Swapping residues in an antibody against a molybdopterin synthase subunit

The target is the sulfur carrier subunit of molybdopterin synthase from Pseudomonadota, a small protein that supplies sulfur for making the molybdenum cofactor. The site considered here lies in the first half of its chain and takes in helical stretches, a strand and the adjoining loops.

Target sequence: MLQVDLSFDLQHFSHGLESLQIEAATVRELLEKLDIRFPGLSAKIQKDMAVTINGVIYEDALLEPIEDGSEIYFIPKISGG

The binder is an antibody Fv, made of a heavy variable domain (VH) and a light one (VL).

Starting design: VH: QVQLVESGGGLVKPGGSLRLSCAASGFTFGNAWVSWVRQAPGKGLEWVGRILSKSNGFTTDYAAPVKGRFTFSRDDSKNTLYLQMSSLKTEDTALYYCTTYEAGKLEDEPPEDYWGQGTLVTVSS VL: DIQMTQSPSSLSASVGDRVTITCRASQSISRALNWYQQKPGKAPKFLIYAASYLQGGVPSRFRGSGSGTDFTLTISSLQPEDFATYYCQQTFDYPYTFGQGTKVEIK

Backbone model:
């Protein structure tokens, strides 16, 4: 199970849920499962957010593997100017 | 078991004020986002607004027809939400529900939706 | 604000009929759509979340479908307890607006 933390700006999609546990082996699978549960969340994340896996930031991470028990959170993407 | 009970409805003249309460039990009240929904007699459902948790600064959002006239507040020590209504109009006549939505913390937990029974507000001369 | 338009406003049907109710959003809401059932004198009952997922205890004759702007609630074989008013609600962005409702009446 992954520990997924939803930042305040994502909590509009979860109606206030701050974190959840979910199983996924890749970032793509994680985003698909999140969107089923919280429609629109994947599009928001892919547009505006970078994925952090155990403190490491991935701005283009869809195929990135995720180890079981990882901590996942999202931060705003750094604009390329 | 989750329970929401609204109270404080009644008859009031246009321009008057009224305070509704929503007493909550059976869940972690301090983390909940709570919405108010109203239904005029014989009409559909209308979202009125919401109040967020303490960790979200008790932020409130109101639907346009009530903004500036309605104020949400909460007292987490009493597990109670309040809707203060002022400058009431006849079009505010409705059954007022408080509702909350609880998404599950585990992948296989479906969300749960909780509604009170409603409290009737009648605005009439 | 996102406008939700239900069709039809009312319908008459017999037990055993297939009933279809549509809901259209004024802009894309992805799959952020709930369906509710309401009987007279009762609070609304949550039926379907995320456009197509049945809430616990909801009979399998209820089916939701759609994404984007066009959504459908289908009752495959109407039962006596299904005569009620049905509402869609978008949960994509506040205000979380409802459709105007569809009343399903006995023929």

Residues are numbered sequentially along each chain, without an antibody numbering scheme. Binder residues carry a VH or VL label, and all others belong to the target. Every structure and binding change described here is a computational prediction, not an observation.

Each candidate is built on the baseline, the best design so far, and compared with it. The first baseline is the starting design, which cannot be placed on the target with confidence.

Candidate 1. The swap VL p.Ala32Val, in CDR-L1, is predicted to weaken binding. Valine adds a branched, hydrophobic side chain where there was only a methyl group. The antibody's position is uncertain both before and after, so no contact can explain the result. The starting design remains the baseline.

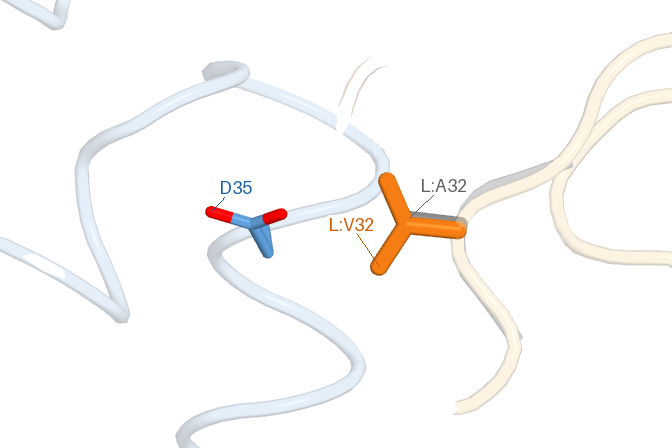
VL p.Ala32Val near target Asp35, with the old binder laid onto the new pose, the old side chain in gray, the new one in orange and the target in blue. Dashes in these pictures mark polar contacts in a single prediction; a bond that most other predictions lack is treated as absent in the text.

Candidate 2. Two CDR-H3 swaps, VH p.Tyr101Pro and VH p.Ala103Gly, are together predicted to be harmful. Proline restricts the backbone and glycine loosens it, so either could alter the loop's shape. There is still no dependable pose, and the two effects cannot be separated. Both swaps are dropped.

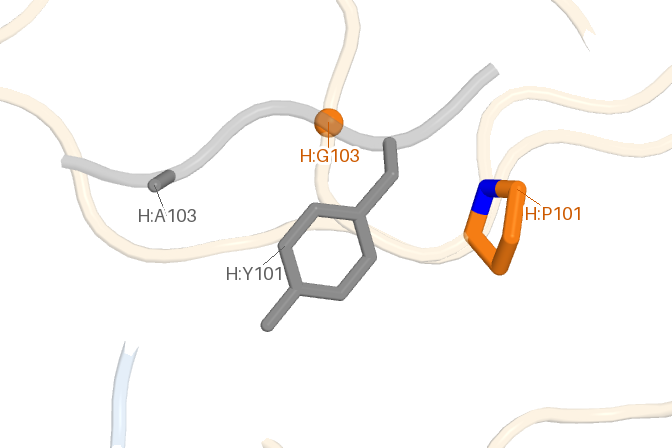
VH p.Tyr101Pro and VH p.Ala103Gly, with the old binder laid onto the new pose and no target residue near enough to draw.

Candidate 3. VH p.Ala103Tyr, also in CDR-H3, is predicted to diminish binding. A large aromatic ring offers more surface to bury, but it needs room of the right shape. The placement remains too uncertain to show what this ring meets, and the baseline stands.

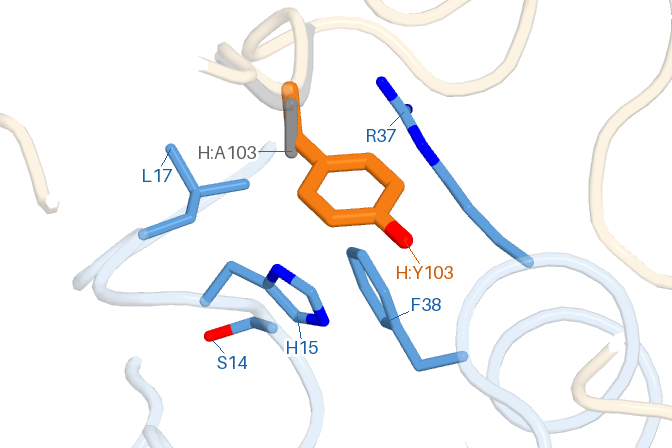
VH p.Ala103Tyr with target Ser14, His15, Leu17, Arg37 and Phe38.

Candidate 4. In CDR-L1, VL p.Ala32Pro is predicted to be harmful. Again there is no reliable pose to interpret. Both valine and proline fare worse than alanine, which may mean that this position suits a small residue. Alanine stays.

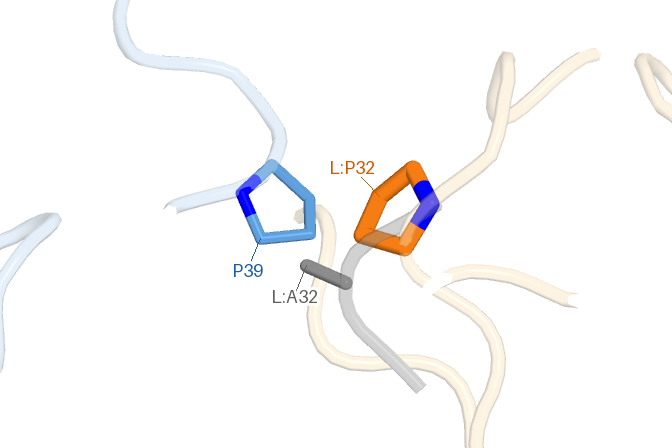
VL p.Ala32Pro beside target Pro39.

Candidate 5. Pairing VH p.Ala103Met in CDR-H3 with VL p.Phe92Trp in CDR-L3 is predicted to strengthen binding. The antibody now takes up a credible pose, with VH Met103 resting against Leu17 and Phe38 and VL Trp92 lying on Gly40.

Methionine is hydrophobic and flexible, so it may fit these nonpolar residues in a way that the rigid tyrosine cannot. Glycine has no side chain, leaving backbone exposed for a flat ring such as tryptophan's to cover. Both are plausible contributions, but neither swap is tested alone. The pair enters the baseline.

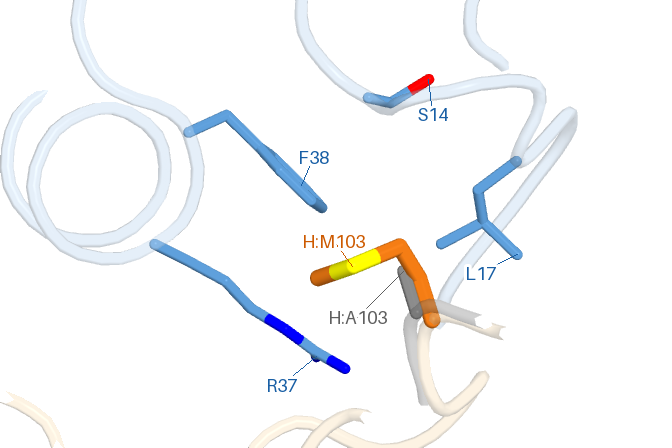
VH p.Ala103Met with target Ser14, Leu17, Arg37 and Phe38.

Candidate 6. The CDR-H3 swap VH p.Leu106Arg is predicted to be harmless, with no clear gain. The leucine packs against Gln21, and its backbone hydrogen-bonds to Arg37. Arginine forms a hydrogen bond to Gln21 in place of those contacts, while neighbouring VH Glu107 stops packing against Lys33. Glutamine offers both a short carbon chain and a polar amide, so it can suit either partner, and the gains and losses seem to cancel. Leucine is retained.

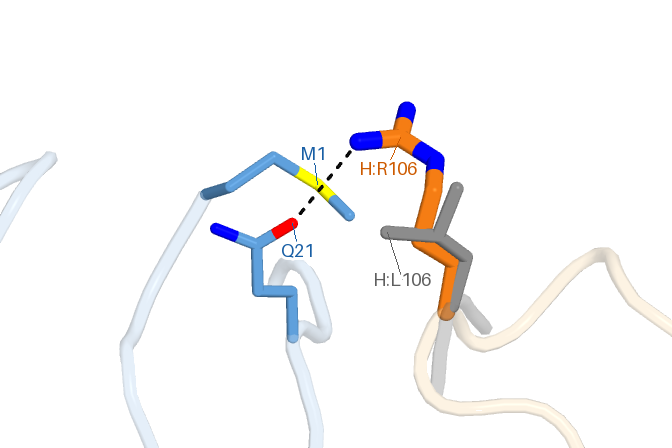
VH p.Leu106Arg with target Met1 and Gln21.

Candidate 7. With VL p.Arg31Leu in CDR-L1, binding is predicted to weaken. The arginine hydrogen-bonds to the backbone of Asp35 and Ile36 and packs against Ile36 and Pro39. Leucine keeps only the Pro39 contact.

Asp35 and Ile36 lie near the end of a helix, where backbone carbonyls often lack partners and welcome a positively charged donor. Leucine's side chain is shorter and cannot donate hydrogen bonds, which probably accounts for the loss. The baseline keeps arginine.

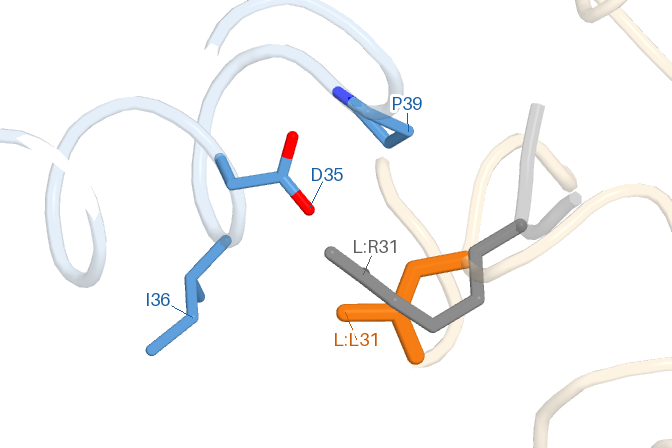
VL p.Arg31Leu with target Asp35, Ile36 and Pro39.

Candidate 8. VH p.Gly104Leu, in CDR-H3, is predicted to diminish binding sharply. The glycine's backbone hydrogen-bonds to Arg37, and with leucine in its place the whole pose becomes unreliable. Glycine can approach a surface closely and adopt backbone angles that are difficult for other residues. Leucine may therefore crowd the target or distort the loop. The swap is discarded.

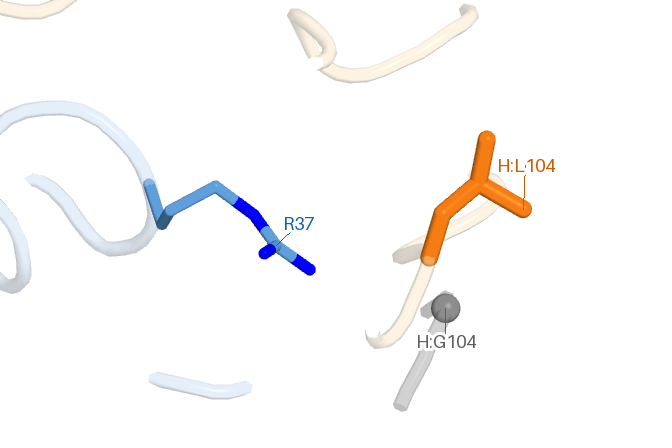
VH p.Gly104Leu beside target Arg37.

Candidate 9. Another CDR-H3 swap, VH p.Tyr101Leu, is predicted to boost binding. Tyrosine packs against His15, whereas leucine only grazes it. Elsewhere, the framework residue VL Tyr49 gains packing against Arg37.

A smaller side chain may let the surrounding surfaces settle together, so giving up direct contact need not be costly. Unlike the proline tried earlier as part of a pair, leucine also leaves the backbone its usual freedom. VH Leu101 is carried forward.

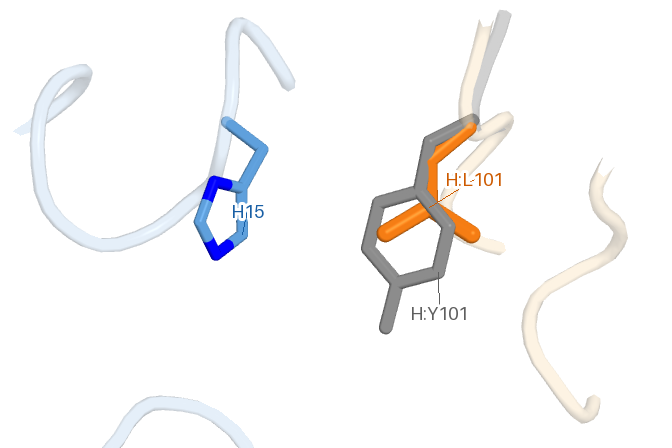
VH p.Tyr101Leu beside target His15.

Candidate 10. In CDR-L3, VL p.Tyr94Pro is predicted to be helpful. The tyrosine has no consistent contact with the target, and proline just brushes His12, which is too little to explain the improvement. One possibility is that proline stiffens the loop carrying VL Trp92 in a useful shape. This candidate becomes the baseline.

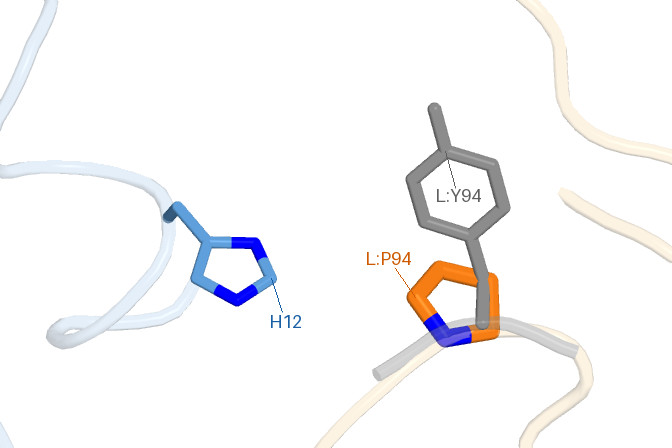
VL p.Tyr94Pro beside target His12.

Candidate 11. VL p.Thr91Trp, in the same loop, is predicted to weaken binding. Threonine makes only glancing contact with His15, while tryptophan packs against both His15 and Pro39. His15 also gains packing from VH Leu101 and VH Met103 and a hydrogen bond from VL Tyr49.

These added contacts do not explain a worse result. The bulky ring may impose strain that outweighs them, a reminder that a fuller interface is not always a better one. Threonine stays.

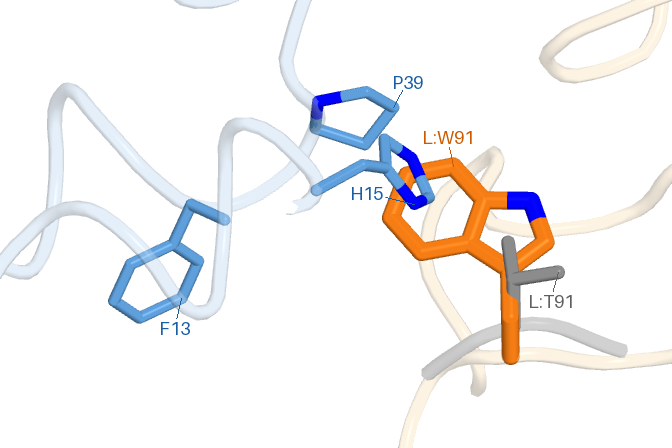
VL p.Thr91Trp with target Phe13, His15 and Pro39.

Candidate 12. The combination of VH p.Val34Met in CDR-H1 and VL p.Ser30Thr in CDR-L1 is predicted to strengthen binding. Neither residue at VH position 34 makes steady contact with the target, and threonine at VL position 30 skims Pro39 and Gly40 just as serine does. The contacts thus offer no explanation. Better support of the loops is conceivable, but neither swap can be singled out. Both join the baseline.

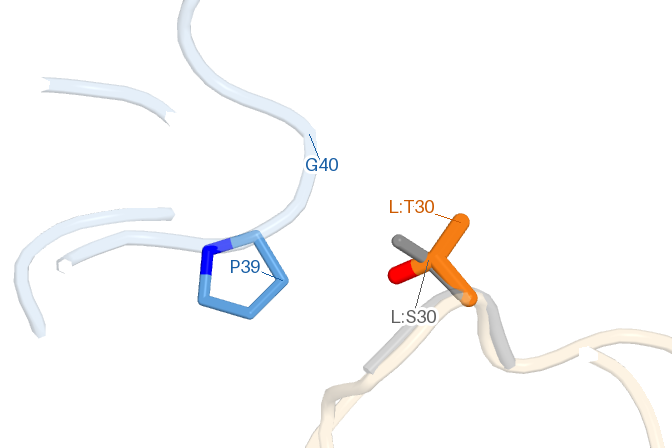
VL p.Ser30Thr with target Pro39 and Gly40.

Candidate 13. Together, VH p.Lys105Glu and VH p.Leu106Arg in CDR-H3 are predicted to leave binding about the same. VH position 105 keeps its backbone-to-backbone hydrogen bond with Gln21 despite the reversal of charge, as one might expect of a contact that uses no side chain. At VH position 106, a hydrogen bond to Gln21 again replaces leucine's packing and its backbone bond to Arg37. Neither swap is adopted.

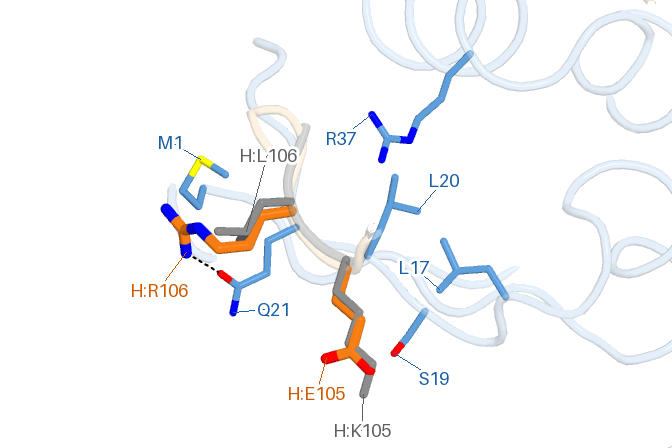
VH p.Lys105Glu and VH p.Leu106Arg with target Met1, Leu17, Ser19, Leu20, Gln21 and Arg37.

Candidate 14. VL p.Thr91Trp combined with VL p.Asp93Ser, both in CDR-L3, is predicted to be harmful. The tryptophan again reaches His15 and Pro39, and VH Met103 and VL Tyr49 gain contacts with His15, but VL Arg31 loses its packing against Ile36. Serine, like the aspartate it replaces, only brushes His12. Since the tryptophan fares badly alone, it is the likelier cause, perhaps by displacing nearby residues. The baseline is unchanged.

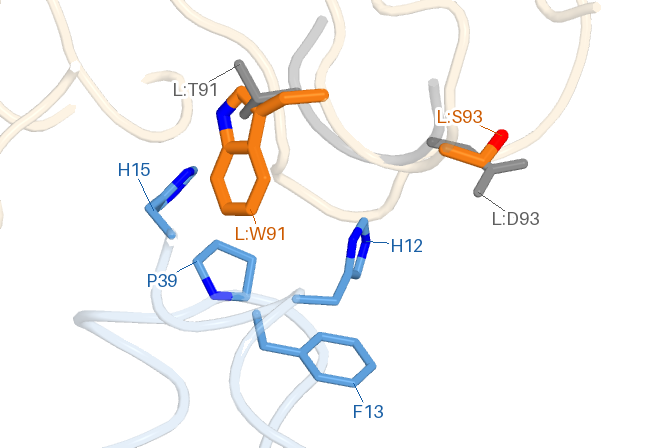
VL p.Thr91Trp and VL p.Asp93Ser with target His12, Phe13, His15 and Pro39.

Candidate 15. Tried alone on the current baseline, VH p.Leu106Arg is predicted to be neutral. The same CDR-H3 exchange occurs: arginine hydrogen-bonds to Gln21, while the packing there and the backbone bond to Arg37 disappear. The agreement across backgrounds suggests that this position accepts either chemistry. Leucine remains.

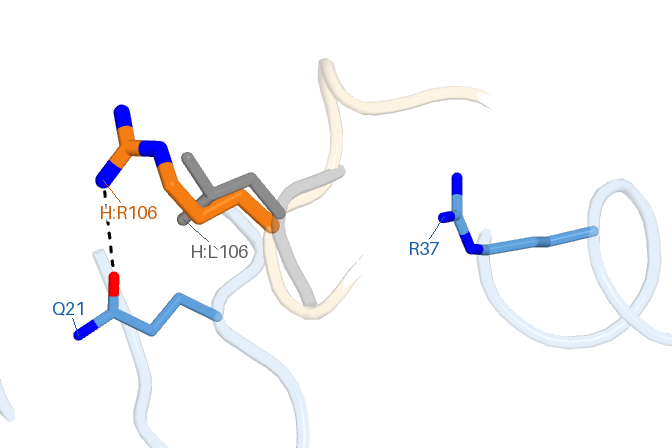
VH p.Leu106Arg with target Gln21 and Arg37.

Candidate 16. On this same baseline, VL p.Thr91Trp alone is predicted to diminish binding. The ring packs against His15 and Pro39, and His15 again gains contacts with VH Met103 and VL Tyr49. This time VL Trp92, next along CDR-L3, loses its packing against Phe13. The side effects vary between backgrounds but the outcome does not, which suggests that tryptophan is too large for this spot. It is not kept.

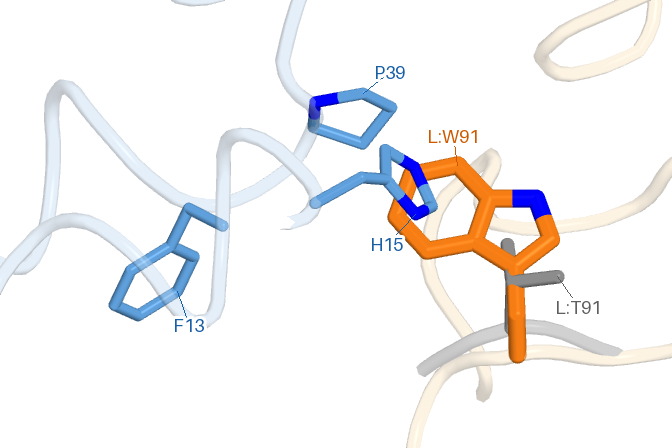
VL p.Thr91Trp among target Phe13, His15 and Pro39.

Candidate 17. For VL p.Tyr96Lys in CDR-L3, the prediction is little change in binding. Tyrosine lightly touches His12 and His15. Lysine hydrogen-bonds to His15, and VH Met103 gains packing against that residue too. Moving a charged amine out of water carries a cost, which may offset the new bond. The baseline keeps tyrosine.

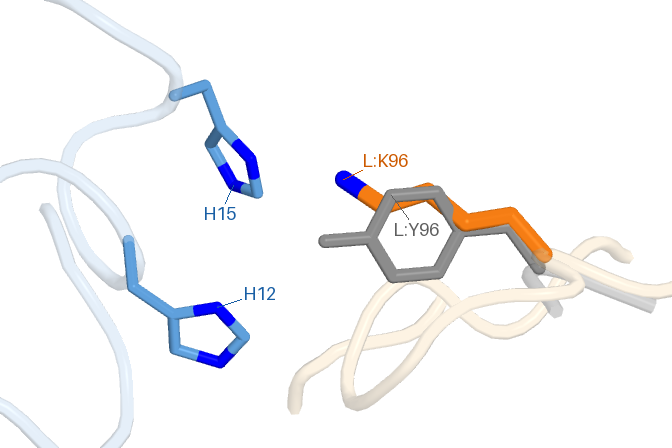
VL p.Tyr96Lys with target His12 and His15.

The best design overall is candidate 12. It carries VH p.Val34Met, p.Tyr101Leu and p.Ala103Met, along with VL p.Ser30Thr, p.Phe92Trp and p.Tyr94Pro. It is predicted to bind far better than the starting design, although confidence in its interface is only moderate.

Final design: VH: QVQLVESGGGLVKPGGSLRLSCAASGFTFGNAWMSWVRQAPGKGLEWVGRILSKSNGFTTDYAAPVKGRFTFSRDDSKNTLYLQMSSLKTEDTALYYCTTLEMGKLEDEPPEDYWGQGTLVTVSS VL: DIQMTQSPSSLSASVGDRVTITCRASQSITRALNWYQQKPGKAPKFLIYAASYLQGGVPSRFRGSGSGTDFTLTISSLQPEDFATYYCQQTWDPPYTFGQGTKVEIK

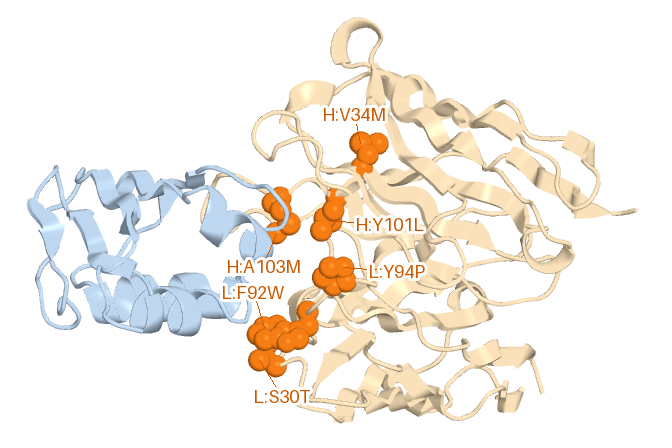
The whole final complex, with the target in pale blue, the binder in pale orange and the side chains that differ from the start as orange spheres.

For this target, the predictions favor a CDR-H3 that combines hydrophobic packing with backbone hydrogen bonds. A flexible, nonpolar VH Met103 covers Leu17 and Phe38. The backbones of VH Gly104, Leu106 and Glu109 bond to Arg37, and those of VH Lys105 and Glu107 pair with Gln21. VH Glu107 also forms a salt bridge with Lys33. Glycine looks important at VH position 104, whereas VH positions 105 and 106 tolerate the changes in charge tried there.

On the VL side, the predictions favor a long, positively charged donor at position 31, where arginine engages the backbone of Asp35 and Ile36 and forms a salt bridge with Asp35. Aromatic residues surround it, with VL Trp92 on Phe13 and Gly40, VL Tyr53 on Ile36 and VL Tyr49 bonded to the Arg37 backbone. On the other flank, VH Trp33 covers Gln11, His12, His15 and Gly16, while VH Ser55 and VH Asn56 hydrogen-bond to Glu18 and Gln11 respectively. Of these surrounding residues, only VL Trp92 comes from a swap, and the others are untested.

Near His15, the predictions favor modest side chains, with leucine at VH position 101 and threonine at VL position 91. They also favor proline at VL position 94 and alanine at VL position 32. They argue against leucine in place of VH Gly104 or VL Arg31, tyrosine at VH position 103, and tryptophan at VL position 91, even though that ring adds contact with the target.